# Side-chain recognition of a ParB/Sulfiredoxin domain by a nanobody

A site that mixes small hydroxyl groups, exposed hydrocarbon and charged side chains poses a chemical problem: a binder must cover the nonpolar parts without stripping water from polar groups it cannot then satisfy. The site studied here, on a ParB/Sulfiredoxin domain-containing protein from the TACK group, presented such a mixture across its loops and helices. None of the binders was made or assayed, and all structures and binding effects were computed.

Target sequence: MTVFVLEILLLDISNLLSHENVVKDRVASLSSRILRDGFIKKAIAVDKSSFVVLDGHHRVEAARKIGLRRIPAIVLDYSSERVIVTPYNIRKEDVIRAALEGKRFPPKTTRHMISLEGHLFHISRIEPDVRLDIKALR

Starting nanobody: QVQLQESGGGLVQAGGSLRLSCAASGTTVSENIMGWYRQAPGKERELVAGILRNGGTVYADSVKSRFTISRDNAKNTVYLQMNSLKPEDTAVYYCAAYLPYGSRKKYWGQGTQVTVSS

Folding the sequences together gives this model.
């Protein structure tokens, strides 16, 4: 199976661009879990060229809420035909424009998919599991 | 320290053209997401055009096919070519740089006035 070879980076949360609003209760629940665990479990997905968050908006906001400065991320080429945004009436340009303009979509408006060997999966399939102590992310 | 200096604004007849320039210092335009924004009196600032680190571009629907963003890396400058100008394009135009690394997320120029007469 050929997969993306992806480096995990610690990105400064202040440099990330969100394209979608979050659900407050989910952010609160997730931030409590992270504090209880003491570590981040999964990297988010971010575009290489724009630093627009493709997946993990709630993780970004939860990390911000508990005072983290950095978050583990994989950096993808969003222009790749293997990365697909749904629903069909939303283009990648719309996502980038929303993020750059600061006019975020409502929660759960977009869903990012990845094509692997002719099959379509949610992009979270390629987000690595991590175990990063939150003390190292302040 | 990052500085962005816009130029090229002015008064132009409808149907005319202008080219805006944004000269950057203290940062490299090709390492940034560069953008042009505009704000008319009493309106919210809106994105006009953006150019990504990989050279990809985005445009507001209202300016698509009439405006072109570009950059000249040797001059460390970003341009906005504005053709077929309309009175509704009248605004102050701002250059912006988004630094994915460093101490600040976004830098703004001072703005340049574009006025399109009917």
């Amino acid at each position: 199976m050929t997969v993306f070879v992806l480096e995990i980076l610690l990105l400064d949360i202040s440099n990330l661009l969100s394209h979608e609003n979050v659900v407050k209760d989910r952010v609160a629940s997730l931030s409590s879990r992270i504090l209880r665990d003491g570590f981040i479990k999964k990297a988010i997905a971010v575009d290489k060229s724009s630093f627009v968050v493709l997946d993990g908006h709630h993780r970004v906001e939860a990390a911000r809420k508990i005072g983290l400065r950095r978050i583990p991320a994989i950096v993808l080429d969003y222009s790749s035909e293997r990365v697909i945004v749904t629903p069909y009436n939303i283009r990648k340009e719309d996502v980038i424009r929303a993020a750059l303009e600061g006019k975020r979509f409502p929660p759960k408006t977009t869903r990012h998919m990845i094509s692997l060997e002719g099959h379509l999966f949610h992009i979270s399939r390629i987000e690595p599991d991590v175990r990063l102590d939150i003390k190292a992310l302040r | 320290q990052v500085q962005l200096q816009e130029s090229g604004g002015g008064l132009v007849q409808a149907g005319g053209s202008l080219r805006l320039s944004c000269a950057a210092s203290g940062t490299t335009v090709s390492e940034n997401i560069m953008g042009w924004y505009r704000q008319a009196p009493g309106k919210e600032r809106e994105l006009v055009a953006g150019i990504l680190r990989n050279g990809g571009t985005v445009y507001a629907d209202s300016v698509k096919s009439r405006f072109t963003i570009s950059r000249d890396n040797a001059k460390n400058t970003v341009y906005l070519q504005m053709n077929s100008l309309k009175p509704e394009d009248t605004a102050v135009y701002y250059c912006a740089a988004y630094l994915p690394y460093g101490s600040r997320k976004k830098y703004w120029g001072q703005g340049t006035q574009v006025t399109v007469s009917s």

Residues were numbered sequentially along each chain, not by an antibody scheme. In each round, a script mutated the incumbent, the best design so far, and the variant was compared with it.

## CDR2, CDR3 and the target's serine loop

The first round made L52->F in CDR2, which was strongly disfavored by the calculation. The leucine had rested against target S49, S50 and I96, between a loop and a helix, whereas the phenylalanine variant could not be placed reliably. A rigid aromatic ring was probably too large for this space.

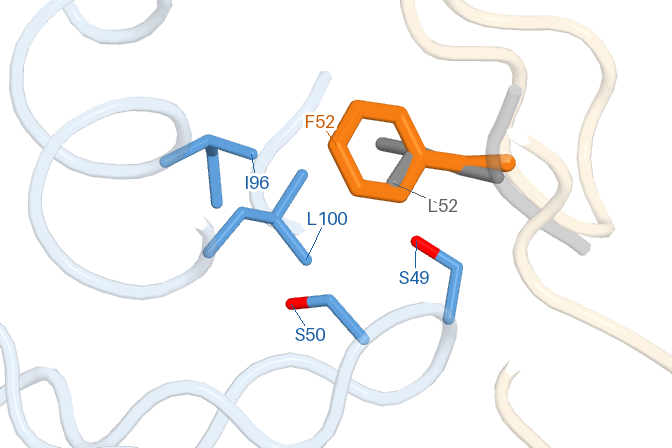
L52->F is shown with target S49, S50, I96 and L100, the old side chain in gray, the new in orange and the target's residues in blue. In every panel, a dashed line is a polar contact in that particular model; the text follows the consensus of the predictions, so the two can differ.

With P100->I in CDR3, predicted affinity increased, and the mutation was carried forward. Like the proline, isoleucine lay against target F51 and made a backbone hydrogen bond to target N15, while a salt bridge from binder E44 to target K103 disappeared. These contacts did not explain the gain, although isoleucine may have covered the aromatic ring better or freed the loop's backbone.

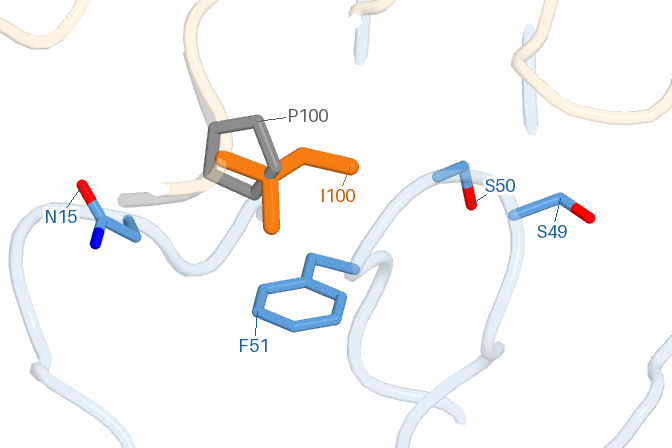
P100->I is shown with target N15, S49, S50 and F51.

The pair N54->Q + I100->L left predicted binding essentially unchanged, and the incumbent was kept. In CDR3, leucine reproduced the isoleucine's contacts with target N15 and F51. In CDR2, the longer glutamine gave up the asparagine's hydrogen bond to target S49 and only grazed K48 and S49. That bond may have been dispensable, or the leucine may have offset its loss.

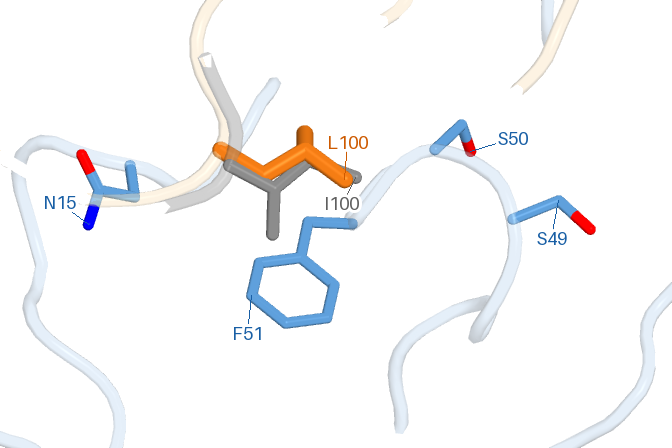
I100->L is shown with target N15, S49, S50 and F51.

The L52->I variant was predicted to bind more tightly and became the incumbent. In the preceding incumbent, the leucine had packed against target I96 alone, but isoleucine reached S49 and S50 as well. Binder R53 also gained a main-chain hydrogen bond with target S49, and binder V58 met target R97. Branching closer to the backbone apparently seated CDR2 better without adding volume.

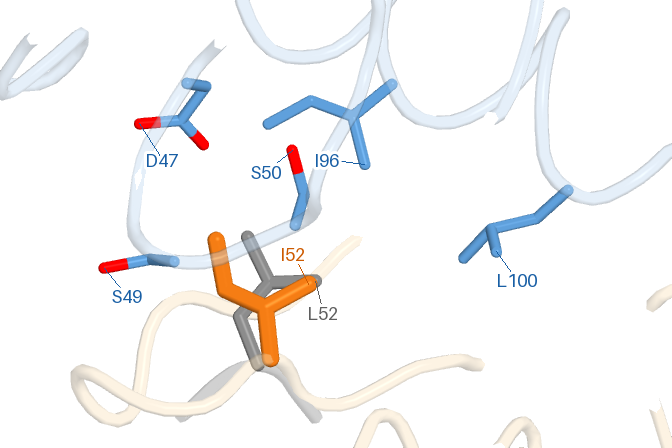
L52->I is shown with target D47, S49, S50, I96 and L100.

Predicted affinity decreased with G102->R in CDR3. The glycine's backbone had formed a hydrogen bond to target N15, a residue that the arginine merely brushed. Glycine permits backbone angles and close approaches that other residues do not, and this bond may have depended on them.

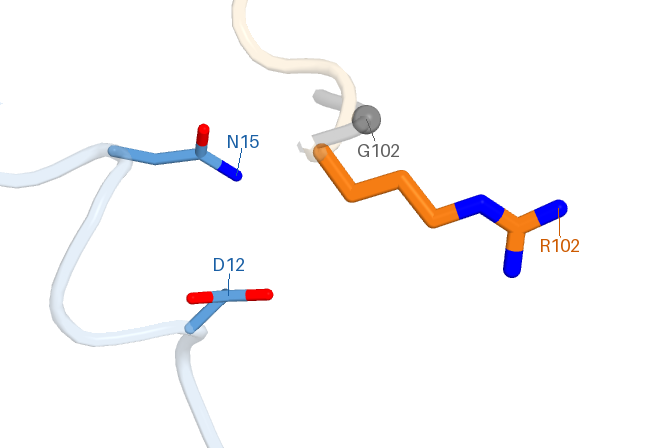
G102->R is shown with target D12 and N15.

The calculation heavily disfavored I52->N. The isoleucine's packing against target S49, S50 and I96 gave way to a complex with no dependable geometry. Asparagine is not much smaller, so polarity was the likely cause: an amide is costly to bury against a hydrocarbon such as target I96.

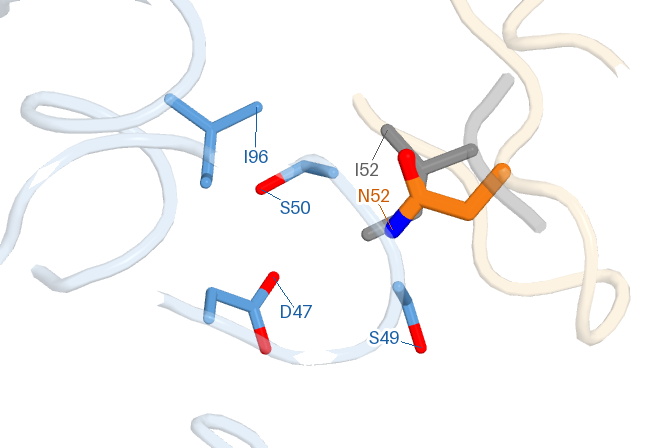
I52->N is shown with target D47, S49, S50 and I96.

For I52->P, predicted binding was also much weaker, and no credible pose emerged. Proline is nonpolar, but its ring restricts the backbone and has little reach, so it probably could not span the target's serines and I96 as isoleucine had.

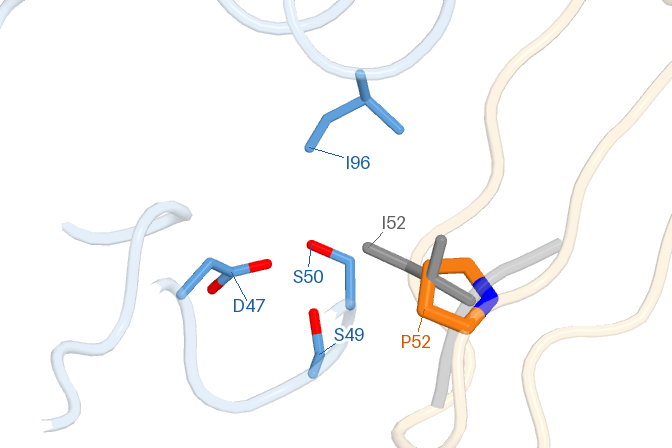
I52->P is shown with target D47, S49, S50 and I96.

At the next CDR2 position, R53->M lowered predicted affinity. Methionine preserved the packing and main-chain hydrogen bond with target S49 but lost the arginine's hydrogen bond to the backbone of target K48. New contacts from binder R104 to target S14 and N15 did not compensate, suggesting that the arginine's hydrogen-bond donors mattered as well as its length.

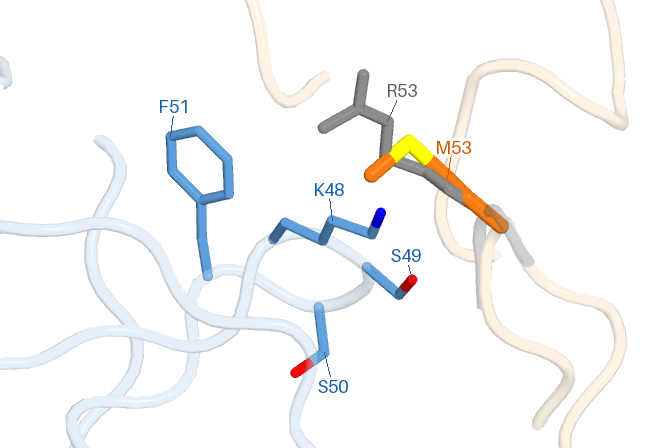
R53->M is shown with target K48, S49, S50 and F51.

## The target's helices and the flanking binder loops

The N54->K + K105->H variant was predicted to bind far more weakly and yielded no reliable complex. Binder N54 had been hydrogen-bonded to target S49, while binder K105 in CDR3 had scarcely reached target S14. Since the earlier glutamine variant had lost that bond without a net penalty, a new positive charge near target K48 was a more plausible cause, though neither mutation was examined alone.

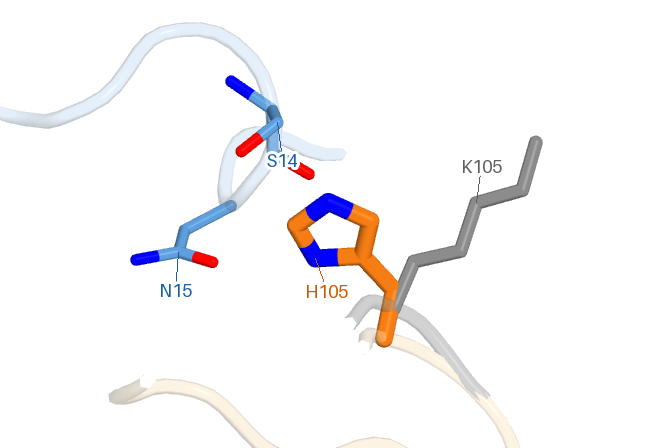
K105->H is shown with target S14 and N15.

A large decrease in predicted affinity followed V58->R + R104->S. The CDR2 valine had lain against helical target residues E93, I96 and R97, and the CDR3 arginine had made only marginal contact with target N15. The variant's pose was too uncertain to interpret. An arginine at binder position 58 might have crowded the helix or repelled target R97, but the two effects could not be separated from that of the serine.

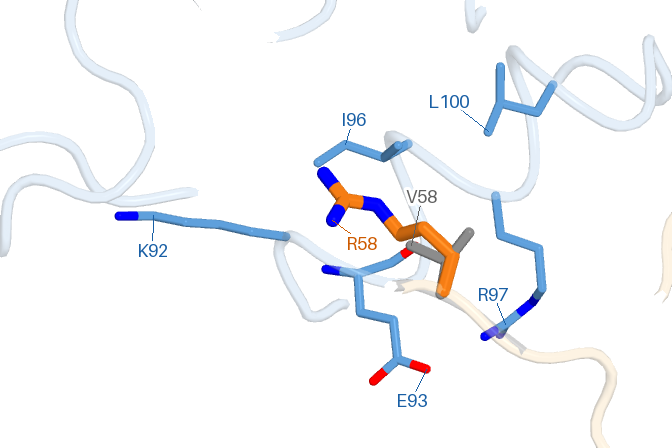
V58->R, laid onto the earlier design's pose, is shown with target K92, E93, I96, R97 and L100.

The CDR3 combination Y98->R + R104->G was favored by the calculation, and both mutations entered the incumbent. The new arginine packed against target L17, as the tyrosine had. The glycine replaced a glancing contact at target N15 with a main-chain hydrogen bond to target S14. Binder S103 gained a backbone hydrogen bond to target N15 and binder I100 reached target S50, although binder L47 lost contact with target L100. CDR3 seemed to have settled closer to the target, but neither mutation could be credited individually.

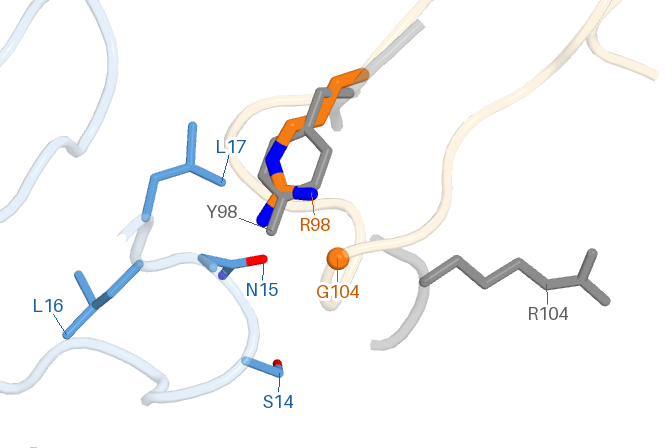
Y98->R + R104->G is shown with target S14, N15, L16 and L17.

On its own, V58->Q sharply reduced predicted affinity. No convincing pose remained in place of the valine's packing against target E93, I96 and R97. Despite the charges on this helix, the position seemed to need a compact hydrocarbon, presumably to meet I96 and the aliphatic stems of its neighbors.

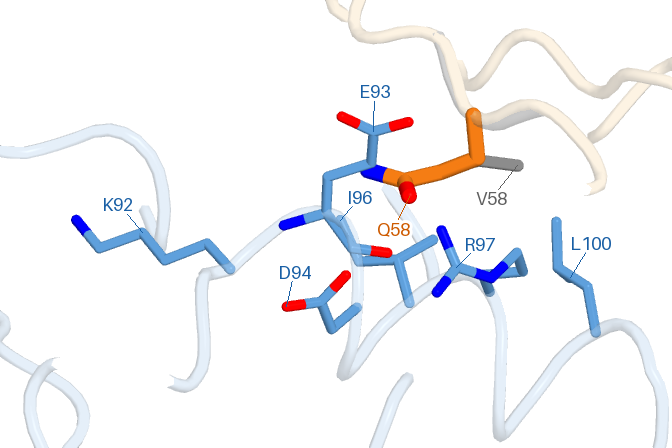
V58->Q, laid onto the earlier design's pose, is shown with target K92, E93, D94, I96, R97 and L100.

## CDR1 and the nonpolar surface around target L100

With I33->A + R98->Y, the nanobody was predicted to bind more weakly. In CDR1, the isoleucine had packed against target S50 and L100, whereas alanine hardly reached L100. The restored tyrosine kept contact with target L17 and added packing and a hydrogen bond to the backbone of target L100, and binder L47 gained a backbone bond to target E101. These gains apparently did not offset the shorter CDR1 side chain and the loss of the links from binder D61 to target R97 and from binder S103 to target N15.

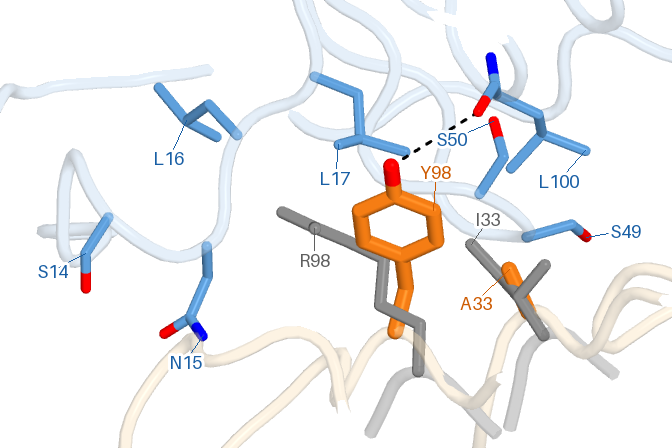
I33->A + R98->Y is shown with target S14, N15, L16, L17, S49, S50 and L100.

I33->A alone was likewise disfavored by the calculation. Again alanine left target S50 and scarcely met L100, and binder S103 lost its bond to target N15 while binder L47 gained one to target E101. The truncation was thus sufficient for a predicted loss, probably because it left nonpolar surface uncovered.

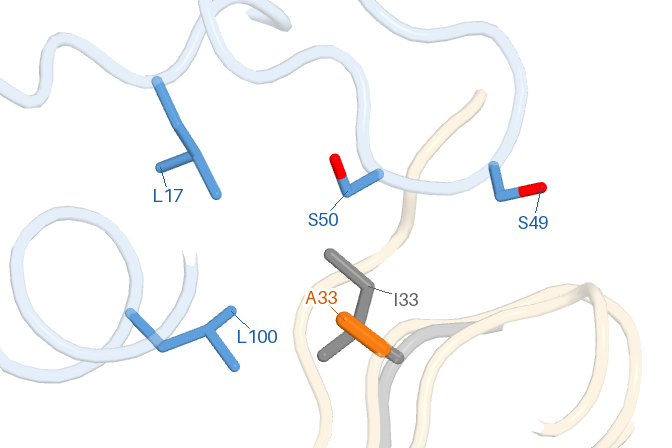
I33->A is shown with target L17, S49, S50 and L100.

Predicted affinity fell steeply with V58->W + R98->F. The valine had fitted against target E93, I96 and R97 and the arginine against target L17, but the variant had no trustworthy binding geometry. Because tyrosine had been accommodated at binder position 98, the bulky tryptophan was the likelier cause, though it was not isolated.

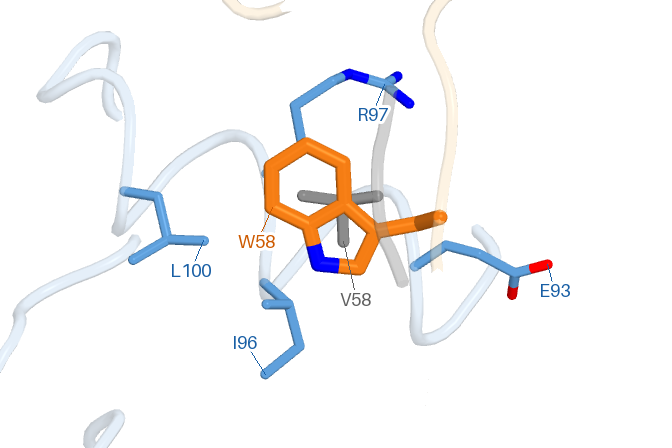
V58->W is shown with target E93, I96, R97 and L100.

## The interface as a whole

The best design carried L52->I + Y98->R + P100->I + R104->G. It was predicted to bind far more tightly than the starting nanobody, with a confidently modelled interface.

Final nanobody: QVQLQESGGGLVQAGGSLRLSCAASGTTVSENIMGWYRQAPGKERELVAGIIRNGGTVYADSVKSRFTISRDNAKNTVYLQMNSLKPEDTAVYYCAARLIYGSGKKYWGQGTQVTVSS

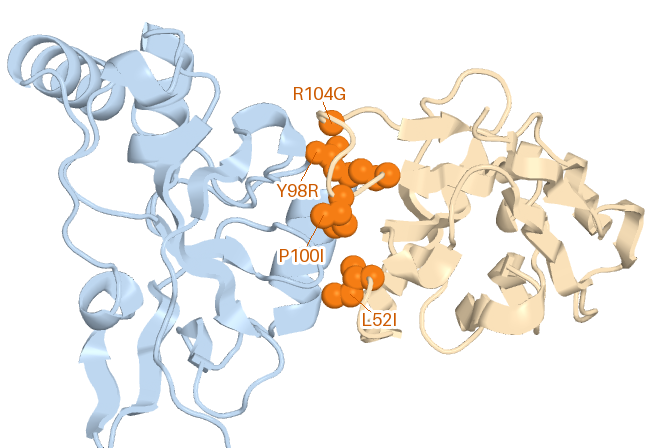
The final complex is shown with the target in pale blue, the binder in pale orange and the side chains that differ from the start as orange spheres.

The predictions favored branched aliphatic side chains at the center of this site: binder I52 against target S49, S50 and I96, binder V58 against target E93, I96 and R97, and binder I33 against target S50 and L100. Isoleucine, or possibly leucine, at binder position 100 suited target F51, which binder Y101 also covered.

Around this core, the favored design offered hydrogen bonds from binder R53 and N54 to the target's K48 backbone and S49, and a salt bridge from binder D61 to target R97. Binder R98 covered target L17, while a run of small residues, binder G102, S103 and G104, bonded through its backbone to target S14 and N15.

The calculations argued against aromatic, polar or proline replacements at binder position 52, glutamine and probably other large residues at 58, truncation at 33, removal of the polar head at 53 and a large side chain at 102.